Client: A tryptophan stands out in this binding site, among helices lined largely with alanine, leucine and isoleucine. The target is an Acb2/Tad1 hairpin domain-containing protein from Microbacteriaceae.

Target sequence: MAQNNETRFLTAQDGGKPTEEQLEAQRKIRDAVAEAGWLLEDLVAPSREQSLALTKLEEALMWAGKAIFKP

Starting minibinder, 94 residues: SNVKRAIAAIVKGVKFLRDMGMSMQALSLAISAAVIIVDVSGMMTPELASRHEELERILAASEENPEDEGEYRKEYLKVLNETIDEIERILANN

Structure prediction before any mutation:
């Protein structure tokens, strides 16, 4: 949580800041899941089931992001 | 076919999440997306349905017993790999 604007913007955090490795992991995971989602959207006809599968992938990505940044 | 390509892409994503050590919740959501498309495409098998149900059961038990998460994760990953194998078998045979 950013506390004040007198200091360097957002380097006032403790050891909870994302590392370069964590940020790269998040990007790779996002890319892999998004690619699956794009193919699902392009290759499977619109339907309730397609929408549910896309929603599942979006939720998976949300959960994966939480895990990456957990100390 | 296009459906099979979509399912394969989702399975590739599941394997990536597994290899990155993602949570059972993330893995369950991702594998469920593949299972939904297998089912709606008419390729569901009793083995796949049984494995998917077992994944959901293990996840639920883990959430109710967080002190045993490590043991549930070991069981979960074994069943997850069996689920992936069954989907891949389905794709190869259709």
């Amino acid at each position: 949580m950013a506390q004040n604007n007198e200091t360097r913007f957002l380097t006032a955090q403790d050891g909870g800041k994302p590392t370069e490795e964590q940020l790269e992991a998040q990007r790779k995971i996002r890319d892999a899941v998004a690619e699956a989602g794009w193919l699902l959207e392009d290759l499977v006809a619109p339907s309730r089931e397609q929408s549910l599968a896309l929603t599942k992938l979006e939720e998976a990505l949300m959960w994966a992001g939480k895990a990456i940044f957990k100390p | 076919s296009n459906v099979k390509r979509a399912i394969a892409a989702i399975v590739k994503g599941v394997k990536f999440l597994r290899d990155m050590g993602m949570s059972m919740q993330a893995l369950s959501l991702a594998i469920s997306a593949a299972v939904i498309i297998v089912d709606v495409s008419g390729m569901m098998t009793p083995e796949l349905a049984s494995r998917h149900e077992e994944l959901e059961r293990i996840l639920a038990a883990s959430e109710e017993n967080p002190e045993d998460e490590g043991e549930y994760r070991k069981e979960y990953l074994k069943v997850l790999n069996e689920t992936i194998d069954e989907i891949e078998r389905i794709l190869a045979n259709n």

How do they fit together?

Consultant: The structures and outcomes here are computational predictions, judged at the interface, rather than measurements. The binder's first helix lies along the target from A25 to L43. Its second helix covers the stretch from target E49 to that tryptophan, W63, and a short loop joins the two.

Client: What does F16->L do in the binder's first helix?

Consultant: It is predicted to bind more tightly and becomes the running best. F16 touches target K28, I29 and A32, while leucine keeps K28 and I29. Binder A9 also loses target L39, and binder L17 loses target V33. Lost contacts don't explain a gain, though an aliphatic chain may settle here more easily than a rigid ring.

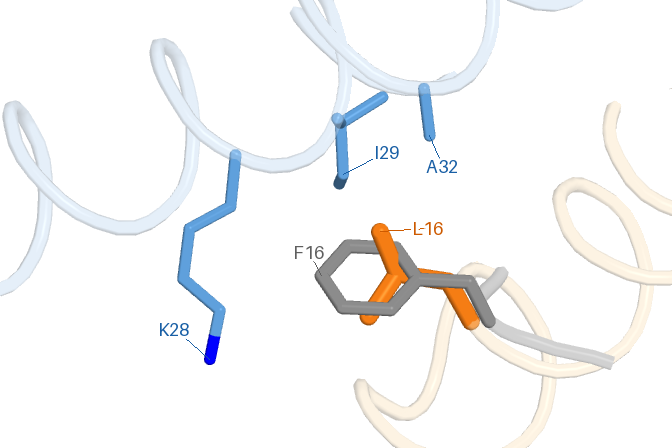
F16->L beside target K28, I29 and A32, with the old side chain gray, the new one orange and target residues blue. Dashes in these pictures mark polar contacts in a single prediction; the text goes by what most predictions agree on, which may be fewer bonds.

Client: And I10->Y/M20->W, in the same helix?

Consultant: That variant is far less likely to bind, by the model. Binder I10 normally meets target L57, and M20 meets target A25 and I29. With both aromatics, no reliable arrangement emerges. Either ring could be too bulky, but this step cannot separate them.

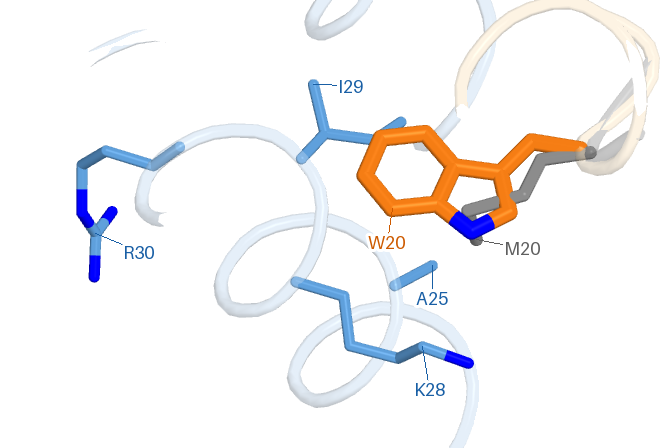
M20->W, overlaid on the earlier design's pose, near target A25, K28, I29 and R30.

Client: What about A6->L?

Consultant: It is predicted to be very damaging. A6, early in the first helix, rests against target L39, and the leucine variant cannot be placed with confidence. The helices probably approach too closely here for a larger side chain.

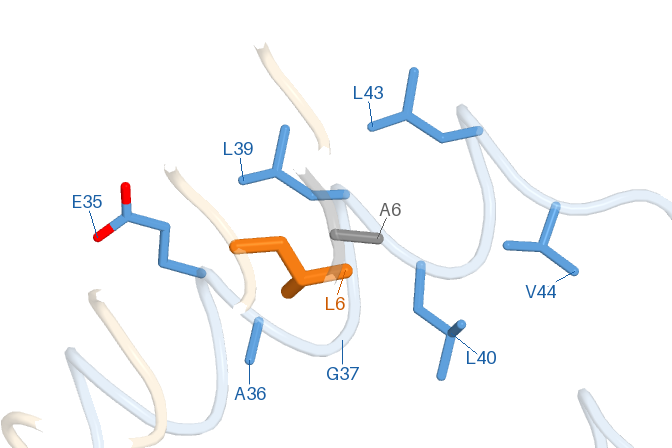
A6->L among target A36, L39, L40 and L43.

Client: How does N2->F/A26->L fare, with a mutation in each helix?

Consultant: Predicted binding is much weaker. Binder N2 lies against target L43, while A26 only grazes target A60, W63 and A64. The variant's position is uncertain, so crowding by either larger residue is only a possible explanation.

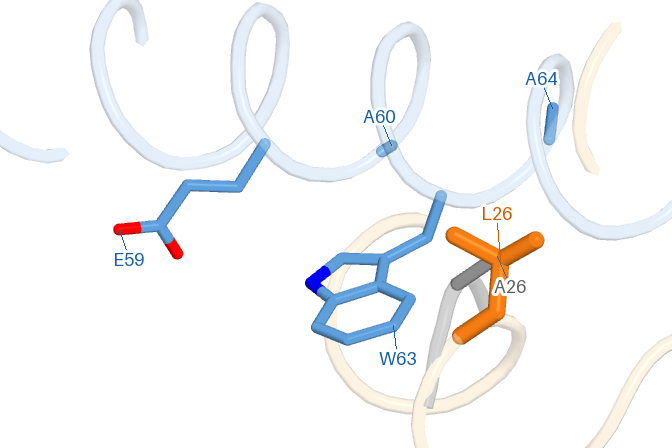
A26->L facing target E59, A60, W63 and A64.

Client: What happens with A6->W?

Consultant: The model makes binding far less likely, so alanine stays. Its contact with target L39 gives way to a complex with no dependable geometry. As with leucine, a shortage of room is plausible.

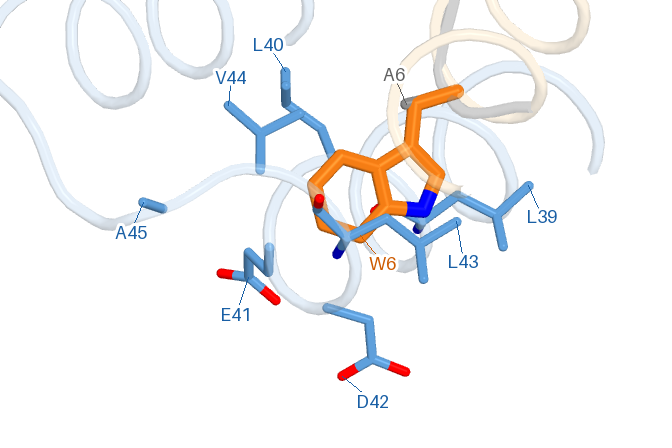
A6->W, superimposed on the earlier design's pose, by target L39, L40, L43 and V44.

Client: And G13->V, midway along the first helix?

Consultant: It is predicted to bind much more tightly, and joins L16 in the running best. Glycine scarcely reaches target A32, whereas valine sits against both A32 and V33. It probably fills a hydrophobic gap, and replacing flexible glycine may also steady the helix.

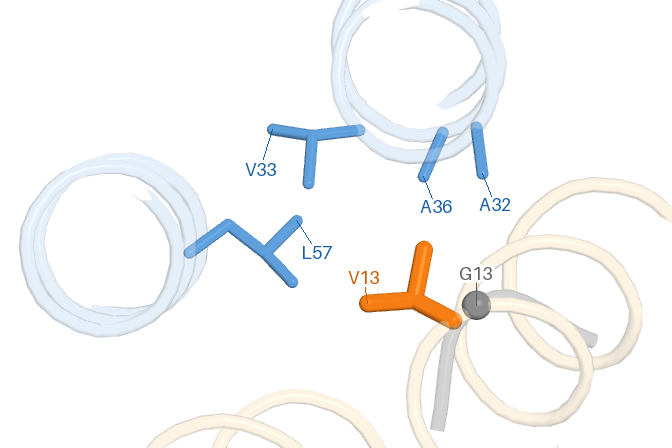
G13->V with target A32, V33, A36 and L57.

Client: What does I37->V do in the second helix?

Consultant: It is predicted to be tolerated, with no clear gain, so I37 stays. Isoleucine nestles against target L40, V44 and A53. The shorter valine only brushes them, and binder A6 loses target L40. Close packing at this spot seems to matter less than those losses suggest.

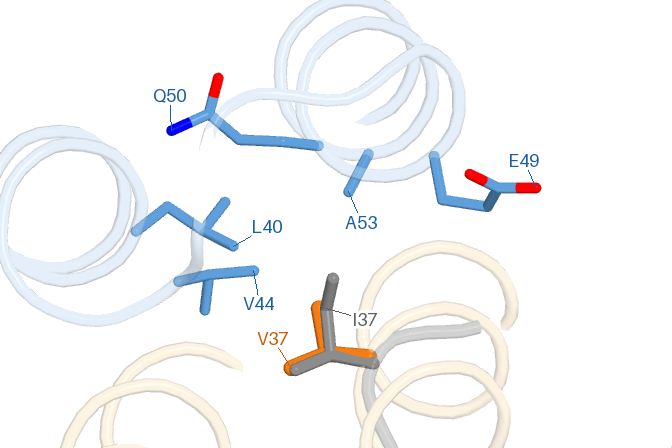
I37->V near target L40, V44 and A53.

Client: How about L16->F/L29->D?

Consultant: The pair is predicted to bind much more weakly. F16 trades target I29 for A32, keeping K28. In the second helix, L29 spans target K56, E59, A60 and W63. Aspartate still touches K56 and A60, forming a salt bridge to K56 and a hydrogen bond to W63, but sits near the negative E59. Binder A26 gains target W63, and binder I36 loses target K56.

Charge repulsion and the cost of shedding water may outweigh the new bonds. However, the less favored phenylalanine also returns, so aspartate cannot take all the blame.

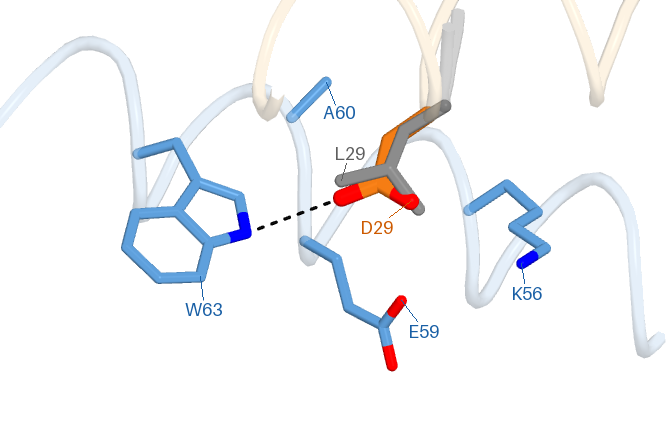
L29->D amid target K56, E59, A60 and W63.

Client: What comes of V13->M?

Consultant: Binding is predicted to be weaker, and valine stays. Methionine keeps target A32 and V33 and extends to L57, which binder I10 then loses. Binder M22 gains target I29. The longer chain may displace its neighbor, suggesting a space better matched to valine.

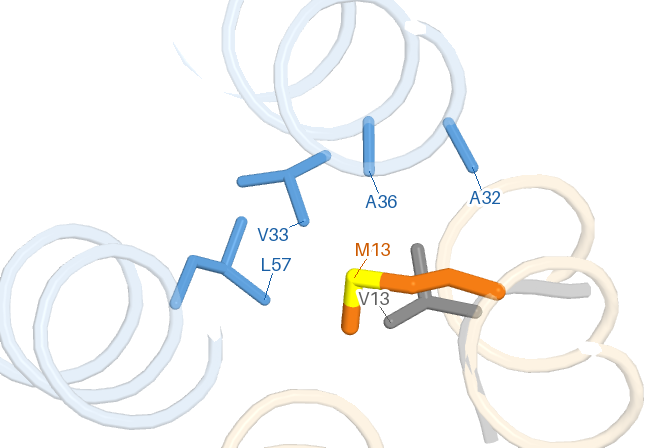
V13->M alongside target A32, V33, A36 and L57.

Client: And I10->W/L16->M?

Consultant: Together they are predicted to be severely damaging. In the running best, I10 contacts target L40 and L57, and L16 contacts target K28 and I29. The variant has no trustworthy placement, so its contacts cannot show which mutation matters.

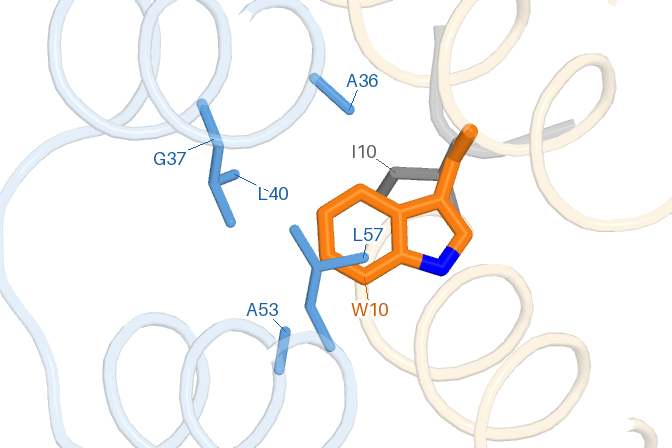
I10->W among target A36, L40, A53 and L57.

Client: What about L16->M alone?

Consultant: Predicted binding is about the same, and L16 is retained. Methionine keeps target K28 and I29 and adds A32, so a flexible hydrophobic chain seems acceptable. That points to I10->W as the main problem in the previous step, probably through its bulk.

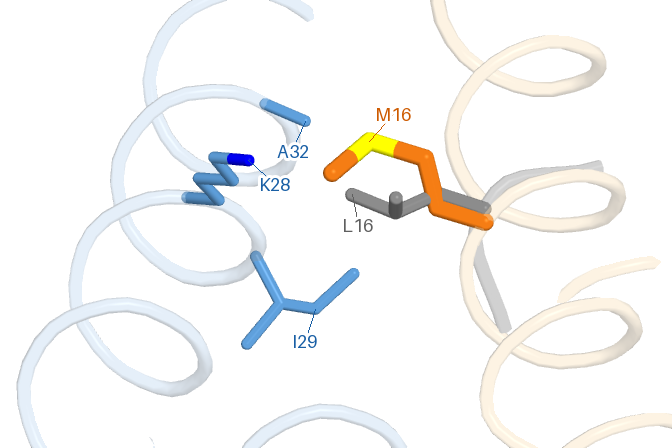
L16->M next to target K28, I29 and A32.

Client: In the binder's loop, what does M22->H do?

Consultant: It is predicted to be tolerated, without displacing the running best. Histidine touches target A64 and I68 just as methionine does. The loop may be exposed enough to accommodate a more polar side chain.

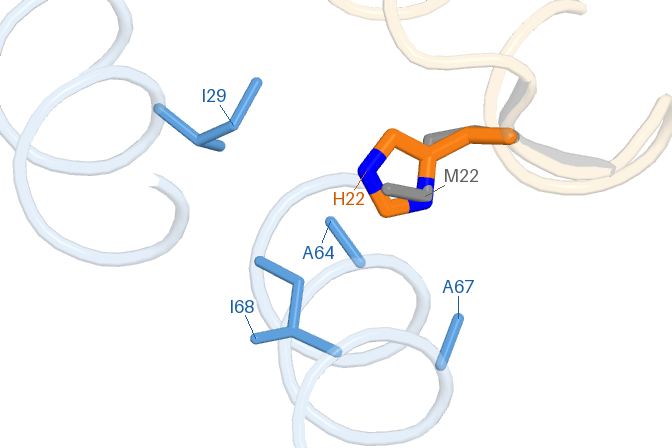
M22->H with target I29, A64, A67 and I68.

Client: And S23->P/L29->A?

Consultant: This step is predicted to be advantageous, and both mutations enter the running best. Loop residue S23 has no lasting target contact, but proline lies against target W63 and A67. A29 keeps target E59 and A60 while giving up leucine's contacts with K56 and W63. Binder A26 now reaches W63, binder M22 gains target I29, and binder I36 trades target K56 for A53.

Proline may stiffen the loop and offer the tryptophan a nonpolar ring, while alanine may let the helix settle closer. Neither mutation appears alone, so the credit belongs to the pair.

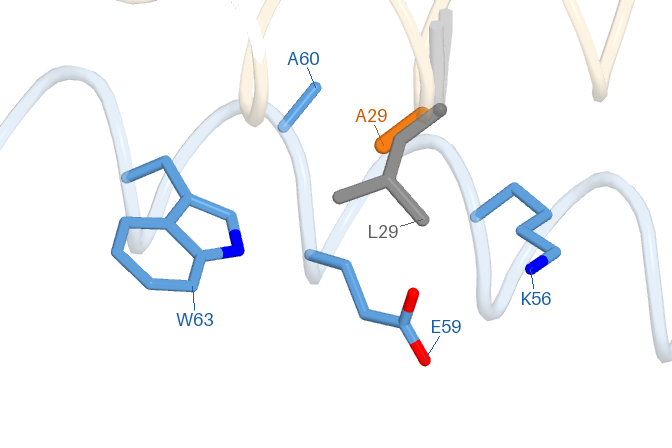
L29->A opposite target K56, E59, A60 and W63.

Client: How does R5->W/I37->M compare?

Consultant: It is about as likely to bind, by the model, and is not carried forward. Binder R5 leans on target L43, whereas tryptophan only skims L39 and L43. M37 preserves isoleucine's contacts with target L40, V44 and A53, though binder I36 loses A53. The pair seems to add little useful packing.

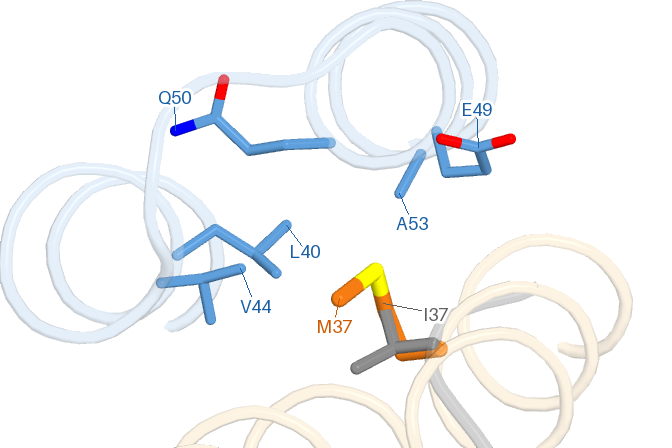
I37->M beside target L40, V44 and A53.

Client: What does A6->W do on this running best?

Consultant: It is predicted to bind far more weakly. Binder A6 touches target L39 and L40. Tryptophan keeps both, adds L43 and hydrogen bonds to the backbone of L39. Yet binder R5 loses target L43, and binder I37 loses target V44. The ring probably makes room for itself at its neighbors' expense.

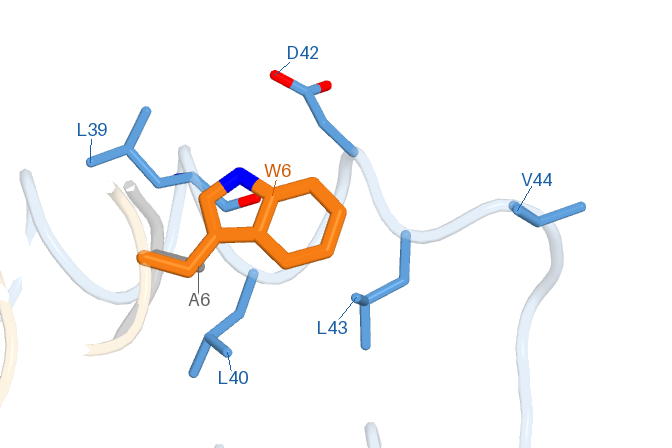
A6->W near target L39, L40, D42, L43 and V44.

Client: And L17->H/A33->Q?

Consultant: By the model, binding becomes much less likely. L17 in the first helix meets target I29, and A33 in the second meets target A53 and L57. The variant finds no convincing way to dock. Both mutations put polar groups against hydrophobic surface, and glutamine adds bulk, so either could be responsible.

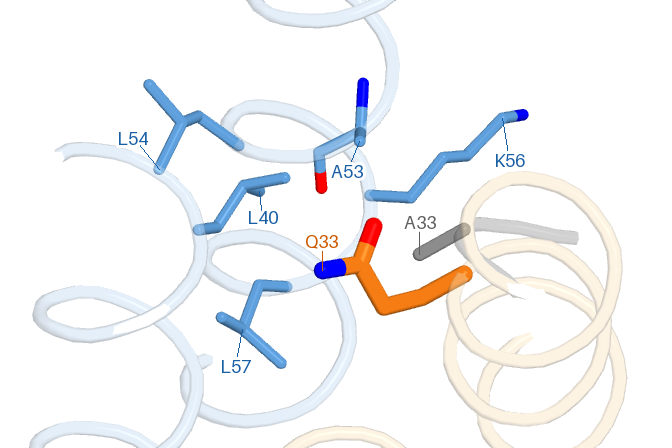
A33->Q facing target L40, A53, K56 and L57.

Client: What about R5->A/L17->F?

Consultant: The pair is predicted to be tolerated, leaving the running best unchanged. Arginine's contact with target L43 dwindles to a light touch on L39 and L43. F17 keeps target I29 and adds V33, A60 and A64. Binder A26 also gains A64, but binder L16 and M22 both lose target I29. The gains and losses may cancel.

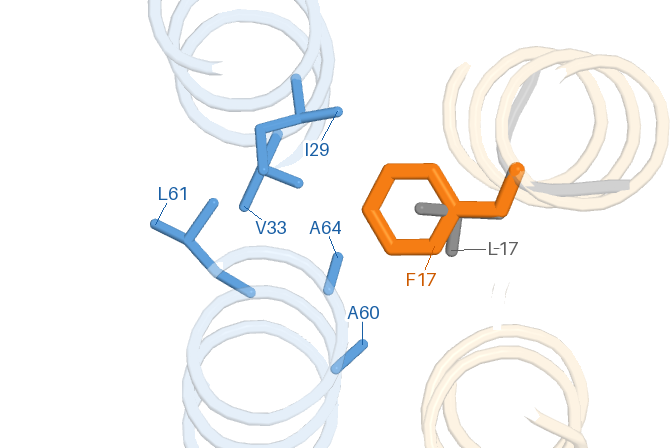
L17->F among target I29, V33, A60 and A64.

Client: How does A9->R/V40->A fare?

Consultant: Predicted binding hardly changes, and neither mutation is kept. Binder A9 touches target A36, and arginine adds L39 and a salt bridge to target E35. Binder position 40 contacts target E49 as either valine or alanine. A salt bridge exposed to water often contributes little, which may apply here.

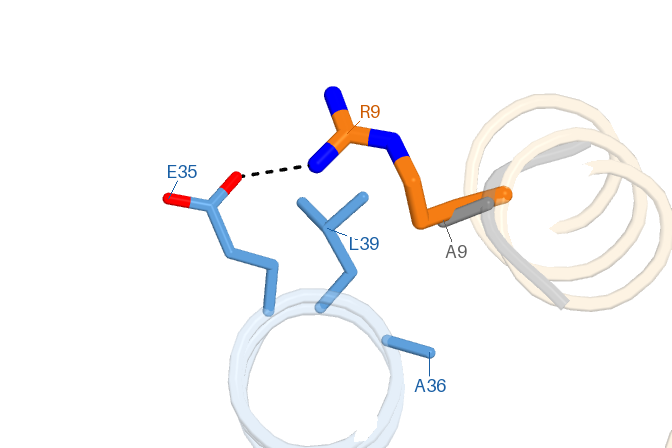
A9->R with target E35, A36 and L39.

Client: Which design comes out best overall?

Consultant: The one carrying G13->V/F16->L/S23->P/L29->A. It is predicted to bind much more tightly than the start, with a confidently modelled interface.

Its sequence: SNVKRAIAAIVKVVKLLRDMGMPMQALSAAISAAVIIVDVSGMMTPELASRHEELERILAASEENPEDEGEYRKEYLKVLNETIDEIERILANN

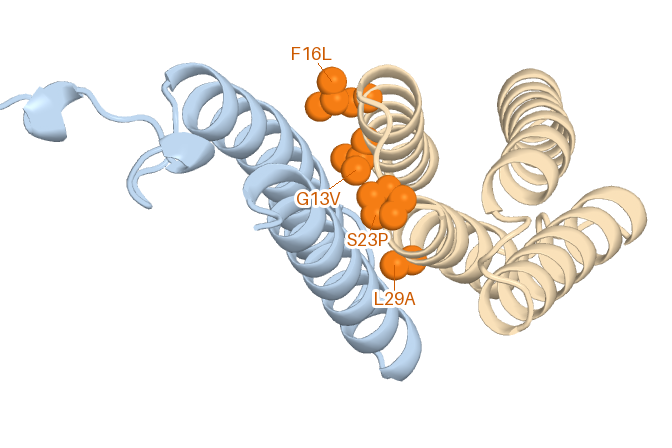
The whole final complex, with the target pale blue, the binder pale orange and side chains that differ from the start as orange spheres.

Client: So what does this target want from a binder?

Consultant: The predictions favor a closely fitted hydrophobic face of small and medium side chains. On the first helix, that means alanine at 6 and isoleucine at 10 by target L40, valine at 13 against target A32 and V33, and leucine or methionine at 16. Binder L17 and M20 help cover target I29. Around target W63, they favor binder P23 together with A29, with A26 between them. Farther along, binder A33, I36 and I37 surround target A53, and position 37 accepts other aliphatic chains.

The clearest things to avoid are bulk at binder position 6, tryptophan at 10, and glycine or methionine at 13. Tyrosine at 10, larger residues at 2, 20 or 26, and polar ones at 17, 29 or 33 are suspect, though that evidence comes only from paired mutations. Binder positions 5, 9, 22 and 40 appear more forgiving. Overall, the predictions favor filling gaps without crowding neighbors, and the variants that add salt bridges or hydrogen bonds show no advantage.